# Substitutions in a nanobody against an Hpt domain protein

The target was an Hpt domain-containing protein from Planctomycetota, the site a largely helical surface, and the binder a 112-residue nanobody.

Target sequence, possibly a single domain: MIRLKNMDSVQPIYSQLACDPEIADIVDMFVSEIPGRVEKMLRQLNEKNWDELQRTAHQLKGSAGSYGFEPLSPSAHRVEQAIRNGEPEETIRQCVVELIDLCGQVRCGRPE

Starting nanobody: EVQLVESGGGLVQAGGSLRLSCVASGITLGDHLVAWYRQPPGNERDWVATIHLGQLYYADSVKGRFTVSRDNAKNTLYLQMNSLEPEDTATYYCWDVNSDIWGQGTLVTVSS

Predicted starting complex, target first:
């Protein structure tokens, strides 16, 4: 089923590994670090520090996949590619905002 | 014309509170990613807080003392600042990341 985002709701993204109690602490740590990663990307975007922003997106792509948050990886990849391809600043900004939107949907725990 | 206008700044004694407003015109903030920044005298702008949909992020230096909220009916973002300290003295700006628009700022001075 295709879910469409409405104006007043946020769809949670849970780790595909969340059911494993042995890694729950690692998943919780990843989720707890999201605010710092968001601030970092916003600073890099504002400063137009494209090399650092590309590196941050690359790291997030890898770590999201490793901790079972695969839906983040394509969005992080789009930020990397927009920078690598020399896309307009507005396009890079839109990719970053989209990535940050998905970061805001990341949750600890398991789907209901 | 598209603009953001901050207001609510002023002089307050340490321990006091202020509520800042950021009113948008020419654009609808709705689901935009919006951030508060501040620029202390003689320093660079520092990140304060970010709101995106229902997700709130705060700098460690203000966590627990500042609260961001949004009133979409008034197209306005708020920053409630409690337990103010002299180190909070700065010009406060709002930034709509989606449109890359900054306000002109509102000065907050916290006296000891």
């Amino acid at each position: 089923m295709i879910r469409l985002k409405n104006m007043d709701s946020v769809q949670p993204i849970y780790s595909q590994l969340a059911c494993d109690p042995e890694i729950a602490d690692i998943v919780d740590m990843f989720v707890s670090e999201i605010p710092g990663r968001v601030e970092k990307m916003l600073r890099q975007l504002n400063e137009k520090n494209w090399d650092e922003l590309q590196r941050t997106a690359h790291q997030l792509k890898g770590s999201a996949g490793s901790y079972g948050f695969e839906p983040l990886s394509p969005s992080a990849h789009r930020v990397e590619q927009a920078i690598r391809n020399g896309e307009p600043e507005e396009t890079i900004r839109q990719c970053v905002v989209e990535l940050i939107d998905l970061c805001g949907q990341v949750r600890c725990g398991r789907p209901e | 014309e598209v603009q953001l206008v901050e207001s609510g700044g002023g002089l307050v004694q340490a321990g006091g509170s202020l509520r800042l407003s950021c009113v948008a015109s020419g654009i609808t903030l709705g689901d935009h990613l919006v951030a508060w920044y501040r620029q202390p005298p003689g320093n660079e702008r520092d990140w304060v807080a970010t709101i995106h949909l229902g997700q709130l992020y705060y700098a460690d230096s203000v966590k627990g003392r500042f609260t961001v909220s949004r009133d979409n009916a008034k197209n306005t973002l708020y920053l409630q600042m409690n337990s103010l300290e002299p180190e909070d003295t700065a010009t406060y700006y709002c930034w709509d990341v989606n449109s890359d628009i900054w306000g002109q700022g509102t000065l907050v001075t916290v006296s000891s």

All structures and outcomes here were computed from models of the interface, and none was measured. Numbering runs sequentially along each chain, without antibody conventions.

Initially, the nanobody's L33, T50, Y57 and V97 covered a hydrophobic patch formed by target P35, V38, L42 and I100. Around it, binder W47 met target E39, W95 met N46, H52 met D101, Q55 met G104, and D100 paired with R93. Each round modified the template, meaning the best design so far, and was compared with it. Substitutions always refer to the binder.

## Round 1

The predicted effect of Y57→A, V97→T and D100→E on binding was strongly unfavorable. No reliable pose emerged, so there were no new contacts to inspect. Alanine removed the ring that had covered target P35 and V38, a plausible cost, though the other substitutions may have contributed.

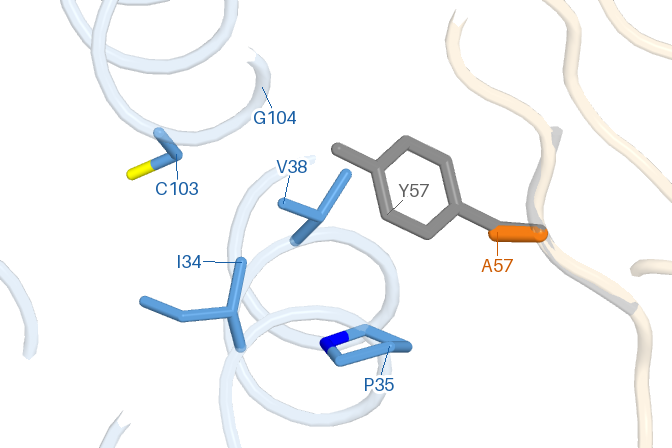
Y57→A overlaid on the template's pose near target P35 and V38, with the old side chain gray, the new one orange and target residues blue. The close-ups each come from a single predicted structure, whose polar contacts are dashed; some don't hold up in repeat predictions, and the text doesn't count them.

## Round 2

L33→K, L53→G and V97→L probably left the nanobody binding far less tightly, according to the model. Its placement became uncertain. Binder L33 had rested on target L42 and I100, nonpolar neighbors that would offer a lysine's charge little compensation.

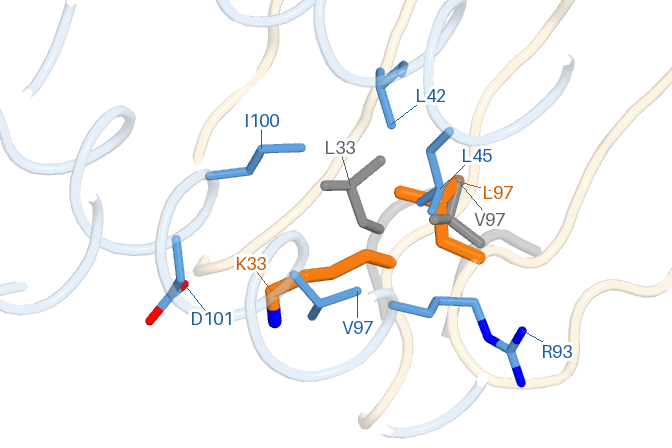
V97→L and L33→K with target L42, R93 and I100.

## Round 3

It would seem that Y57→R and D100→S left predicted affinity much lower. The complex could not be modelled with confidence. Arginine brought charge to the position facing target P35 and V38, while serine could not keep the salt bridge to target R93.

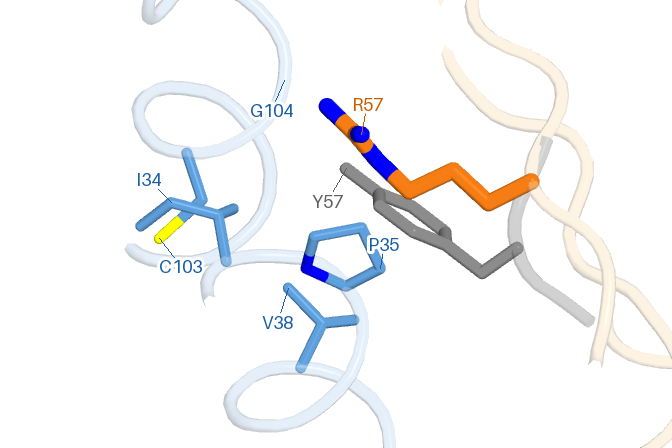
Y57→R with target P35, V38 and G104.

## Round 4

For L33→F, Q55→F and W95→L, the computed effect on binding was very unfavorable. No dependable arrangement was found. Phenylalanine may have crowded target L42 and I100, but the hydrogen bond from Q55 to the target's G104 backbone and the indole against target N46 were also removed.

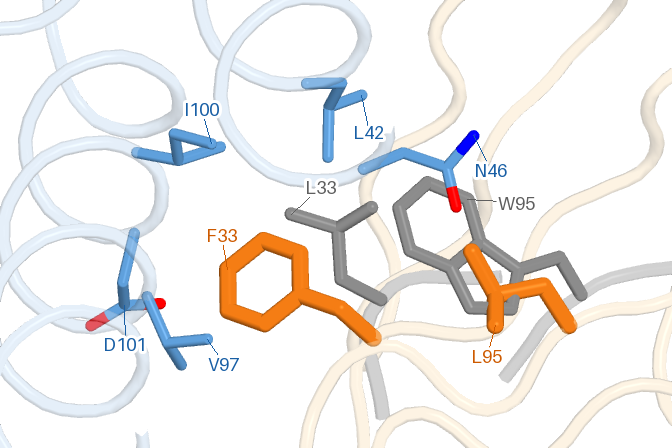
L33→F and W95→L with target L42, N46 and I100.

## Round 5

V97→Y and D100→F probably loosened binding, as modelled. The pose was unresolved. Both CDR3 positions had touched target R93, and large rings may have fitted poorly where a compact valine and a carboxylate had been.

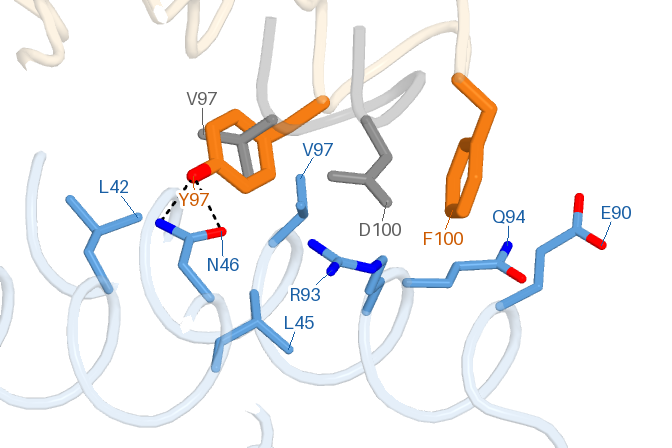
V97→Y and D100→F with target L42 and R93.

## Round 6

Q55→Y, N98→M and D100→Y appeared to lower predicted affinity sharply. Again the binding mode was uncertain. Polar side chains that had engaged target G104 and R93 became aromatic, and binder N98 had only grazed the surface. The loss could not be assigned to any one of them.

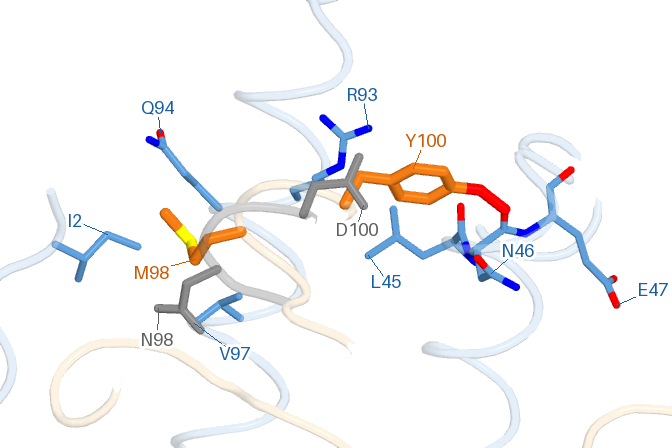
D100→Y and N98→M with target R93, Q94 and V97.

## Round 7

The modelled effect of T50→L and D100→K on binding was heavily unfavorable. Neither new residue could be placed reliably. Lysine would be expected to repel target R93, and leucine may have needed more room against target L42 than threonine had.

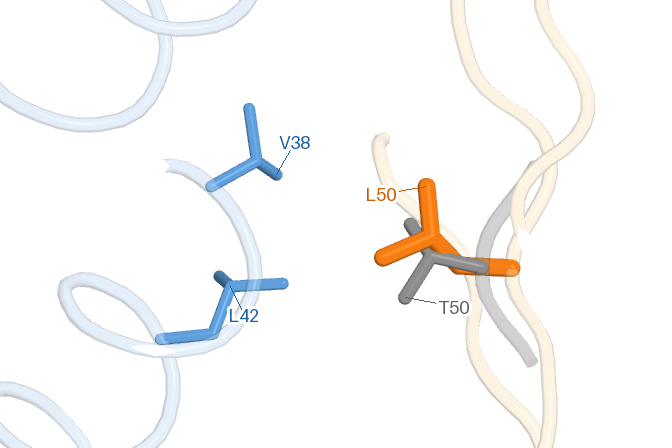
T50→L overlaid on the template's pose beside target V38 and L42.

## Round 8

L53→G, Q55→Y and V97→G probably left binding about as tight as before, by prediction. The pose, however, was different. Binder Y55 left target G104 for M1, R3 and P35, hydrogen-bonding to R3, while both glycines made only glancing contact. New interactions may have offset the lost ones, but this variant was not kept.

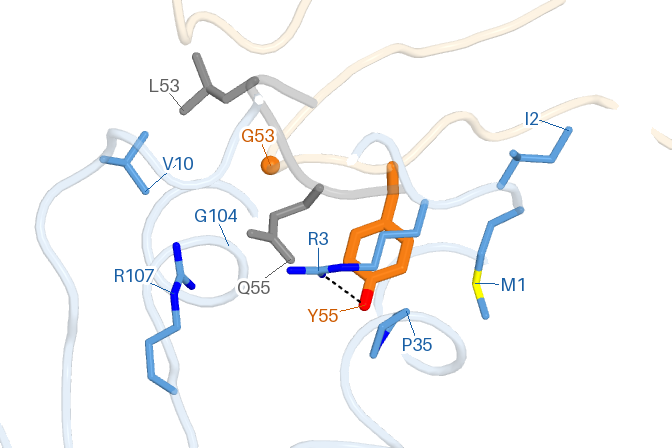
Q55→Y and L53→G with target M1, R3, P35 and G104.

## Round 9

It would seem that Q55→L, V97→I and N98→K reduced computed affinity greatly. No credible pose resulted. Leucine gave up the hydrogen bond to target G104, isoleucine added bulk beside target L42, and lysine put positive charge near target R93. Any of these could have mattered.

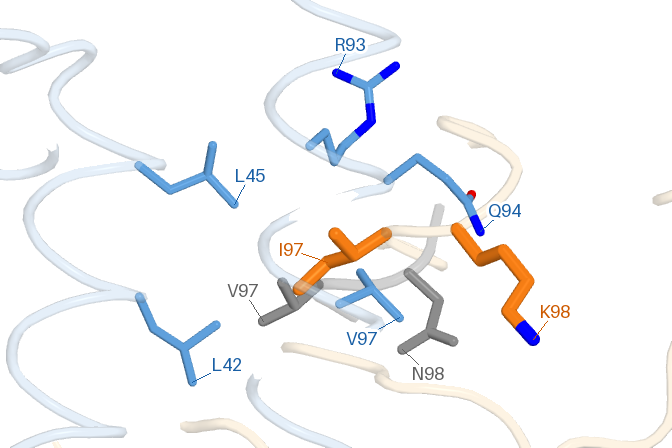
V97→I and N98→K with target L42, R93 and V97.

## Round 10

L33→Y, L53→I and Y57→R had a strongly unfavorable predicted effect on binding. The nanobody had no well-defined position. As in rounds 3 and 4, arginine at 57 and a ring at 33 accompanied a loss, hinting that the hydrophobic patch accepted neither readily.

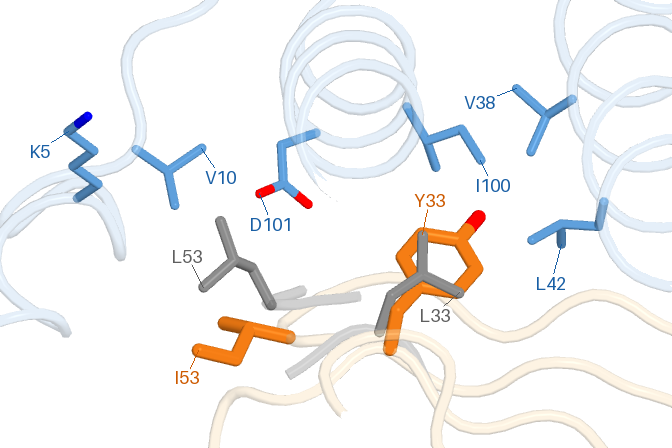
L33→Y and L53→I with target V10, L42 and I100.

## Round 11

T50→K, L53→E and N98→L probably made binding much weaker, in the model. The interface could not be established. Binder L53 and N98 had been marginal contacts, so lysine in place of the threonine against target L42 was the likeliest cause, though it was not tested alone.

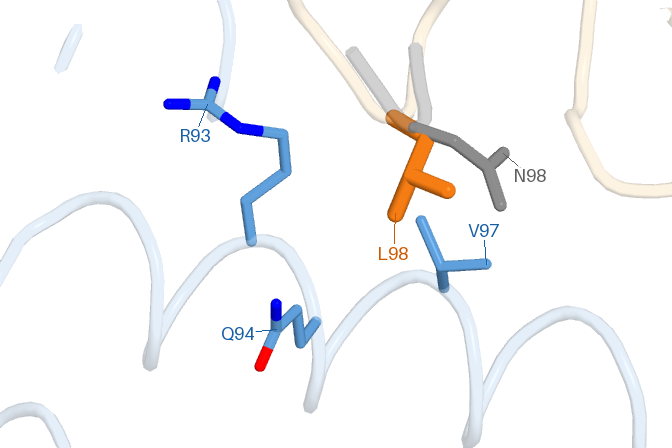
N98→L overlaid on the template's pose near target R93, Q94 and V97.

## Round 12

L33→I, L53→N and Y57→F seemed to leave predicted affinity where it was. Binder I33 kept target I100 and exchanged L42 for V97, while N53 remained peripheral. F57 covered target P35 and V38 as tyrosine had, suggesting that the hydroxyl was dispensable. The starting design remained the template.

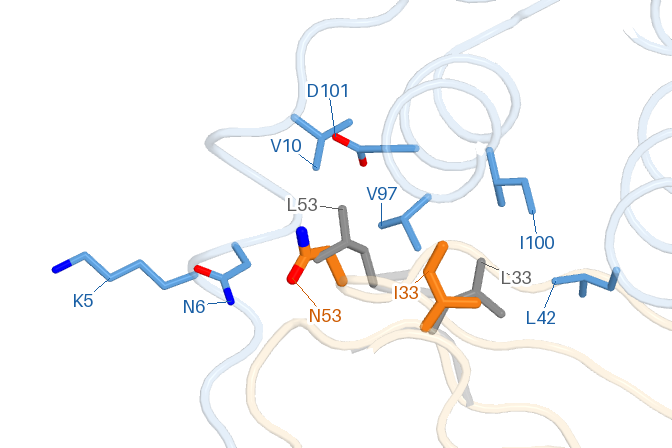
L33→I and L53→N with target V10, L42, V97 and I100.

## Round 13

The computed effect of Q55→I and Y57→I on binding was strongly favorable. Binder I55 gave up the hydrogen bond to target G104 but lay against V10, D101, G104 and Q105. I57 kept target P35 and V38 and added G104.

The pose shifted. Framework W47 gained target P35 and L42, and H52 gained target V97, while L33 left L42. The compact, branched side chains may together have allowed closer seating on the helices. This design became the template.

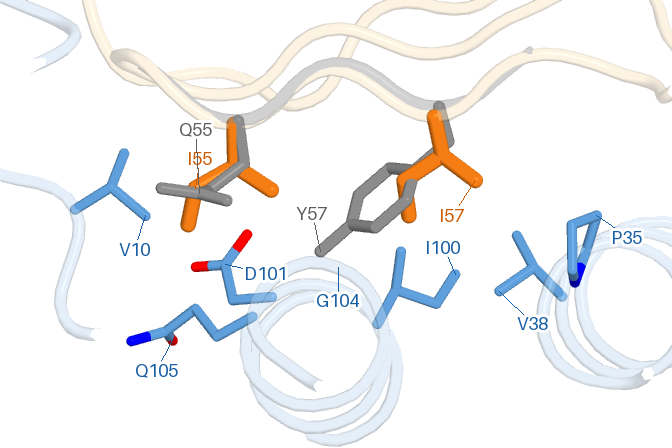
Q55→I and Y57→I, with the old binder overlaid on the new pose, near target V10, P35, V38, G104 and Q105.

## Round 14

H52→Y, Y58→H and V97→A probably left binding far weaker, as computed. No trustworthy pose remained. Binder H52 had touched target V97 and hydrogen-bonded to D101, a geometry that tyrosine might not reproduce. Alanine offered target L42 less surface, whereas binder Y58 had hardly participated.

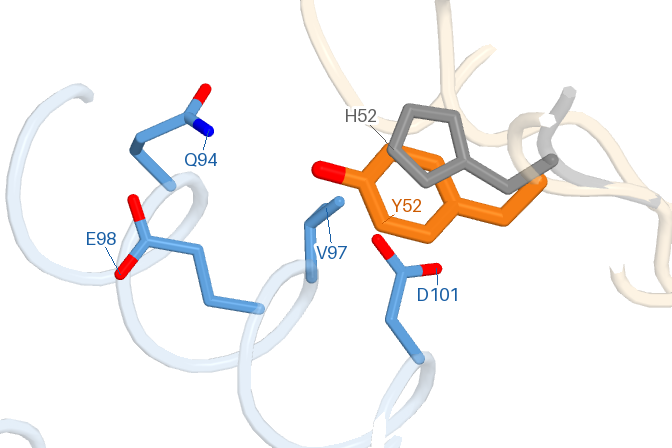
H52→Y overlaid on the template's pose near target V97 and D101.

## Round 15

It would seem that G54→L and I55→Q lowered predicted affinity. Binder Q55 hydrogen-bonded to the target's Q105 backbone but lost V10 and D101, and L54 only brushed the target's D8–V10 loop. Binder W102 also lost target N46. The new hydrogen bond apparently did not repay the lost packing.

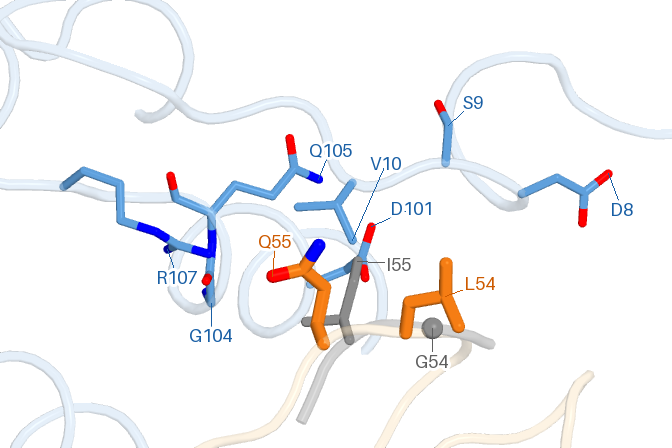
I55→Q and G54→L with target D8, V10, D101 and Q105.

## Round 16

L53→G, G54→R and N98→T had essentially no predicted effect on binding. All remained at the fringe, with R54 near target D8 but forming no salt bridge. The backbone hydrogen bond between binder 98 and target R93 disappeared, as did the contact between H52 and target V97, at little apparent net cost. The template was unchanged.

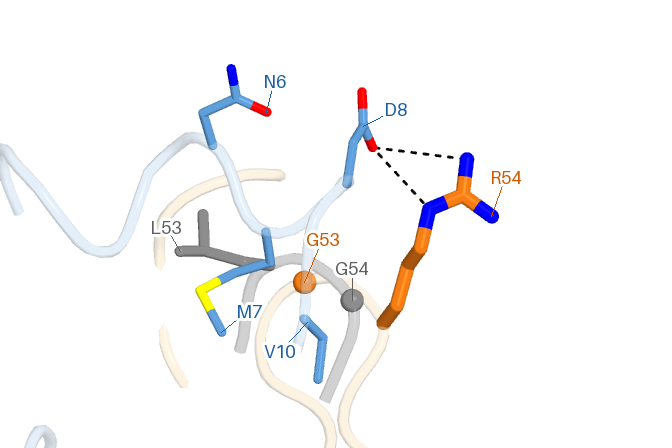
G54→R and L53→G with target N6, M7, D8 and V10.

## Round 17

H52→K, G54→A and N98→T probably tightened binding, according to the prediction. Binder K52 still lay against target V97, and a salt bridge to D101 replaced the histidine's hydrogen bond. A54 and T98 made only light contact, and I55 lost target D101. Lysine, offering both a nonpolar stem and a complementary charge, was the likeliest contributor, although it was not isolated. All three substitutions entered the template.

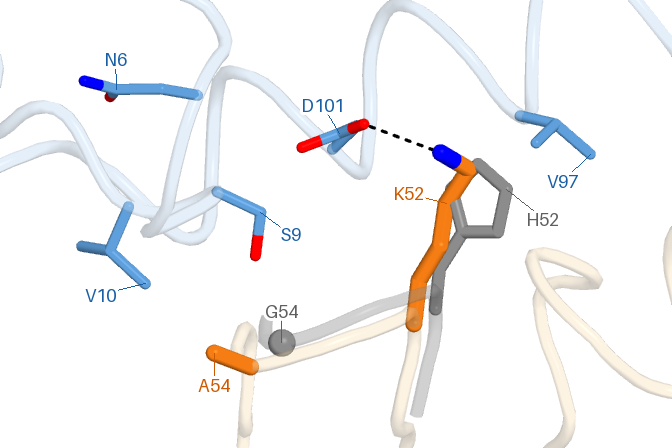
H52→K and G54→A with target S9, V10, V97 and D101.

## Round 18

T50→V, Y58→R and V97→L appeared to leave modelled affinity far lower. Binder L97 kept target L42 and the backbone hydrogen bond to R93, V50 barely reached L42, and R58 found no stable partner.

The pose shifted, though, separating W47 from target P35, K52 from target V97 and I55 from target V10. A new backbone hydrogen bond between T98 and target Q94 seemingly did not compensate. The local contacts did not reveal which substitution caused the movement.

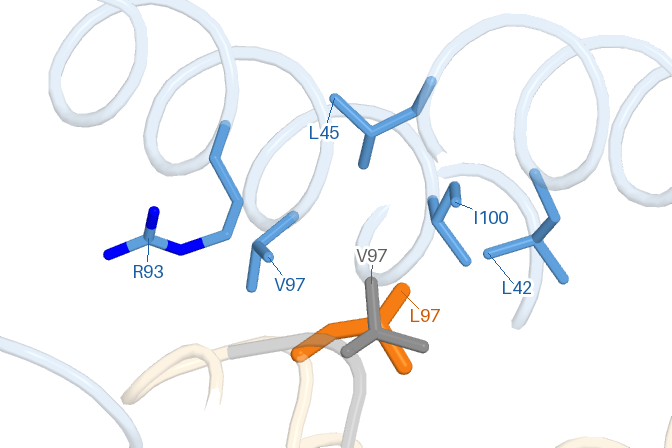
V97→L with target L42, L45 and R93.

## Round 19

The predicted effect of I55→N, L56→K and D100→N on binding was favorable. Binder N55 gave up target V10 and Q105 but kept G104 and hydrogen-bonded to both the backbone and side chain of D101. K56, like the leucine before it, had no lasting contact.

Binder N100 stayed against target R93, losing the salt bridge but also a likely repulsion from target E89. W47 gained target V38, and A54 settled onto S9. Better polar matching may explain the improvement, and all three substitutions were retained.

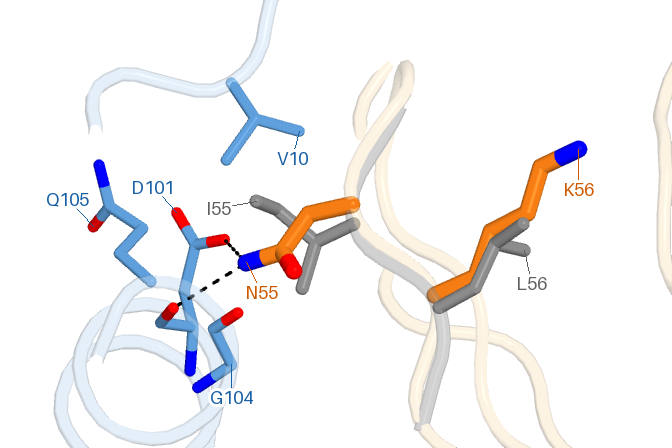
I55→N and L56→K with target V10, D101, G104 and Q105.

## The resulting design

The best design overall came from round 19. It carried H52→K, G54→A, Q55→N, L56→K, Y57→I, N98→T and D100→N, with a confidently modelled interface and much better predicted binding than the start.

Final nanobody: EVQLVESGGGLVQAGGSLRLSCVASGITLGDHLVAWYRQPPGNERDWVATIKLANKIYADSVKGRFTVSRDNAKNTLYLQMNSLEPEDTATYYCWDVTSNIWGQGTLVTVSS

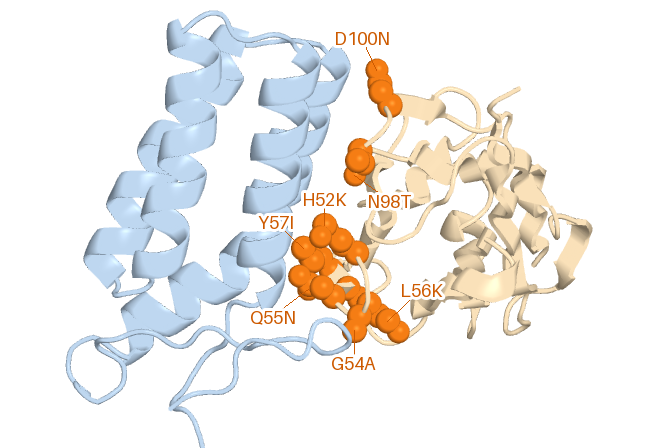
The final complex, with the target pale blue, the binder pale orange and side chains that differ from the start as orange spheres.

## What the target wants

The predictions favored a nonpolar center with moderately sized side chains: leucine or isoleucine at binder 33 against target V97 and I100, isoleucine at 57 against P35 and V38, and valine at 97 against L42. Binder W47 spanned target P35, V38, E39 and L42, while W95 covered L42 and N46.

At the rim, they favored lysine at 52 and asparagine at 55, both engaging target D101, although isoleucine also served well at 55. Binder N100 sufficed beside target R93, so that salt bridge was not essential. Binder L53 and A54 met the target's M7–S9 loop, where some variation was tolerated.

The choices to avoid were charge at 33, 50 or 57, rings at 33 or 100, alanine at 57, and anything larger than valine at 97. Because substitutions always came in groups, these cautions remain inferences.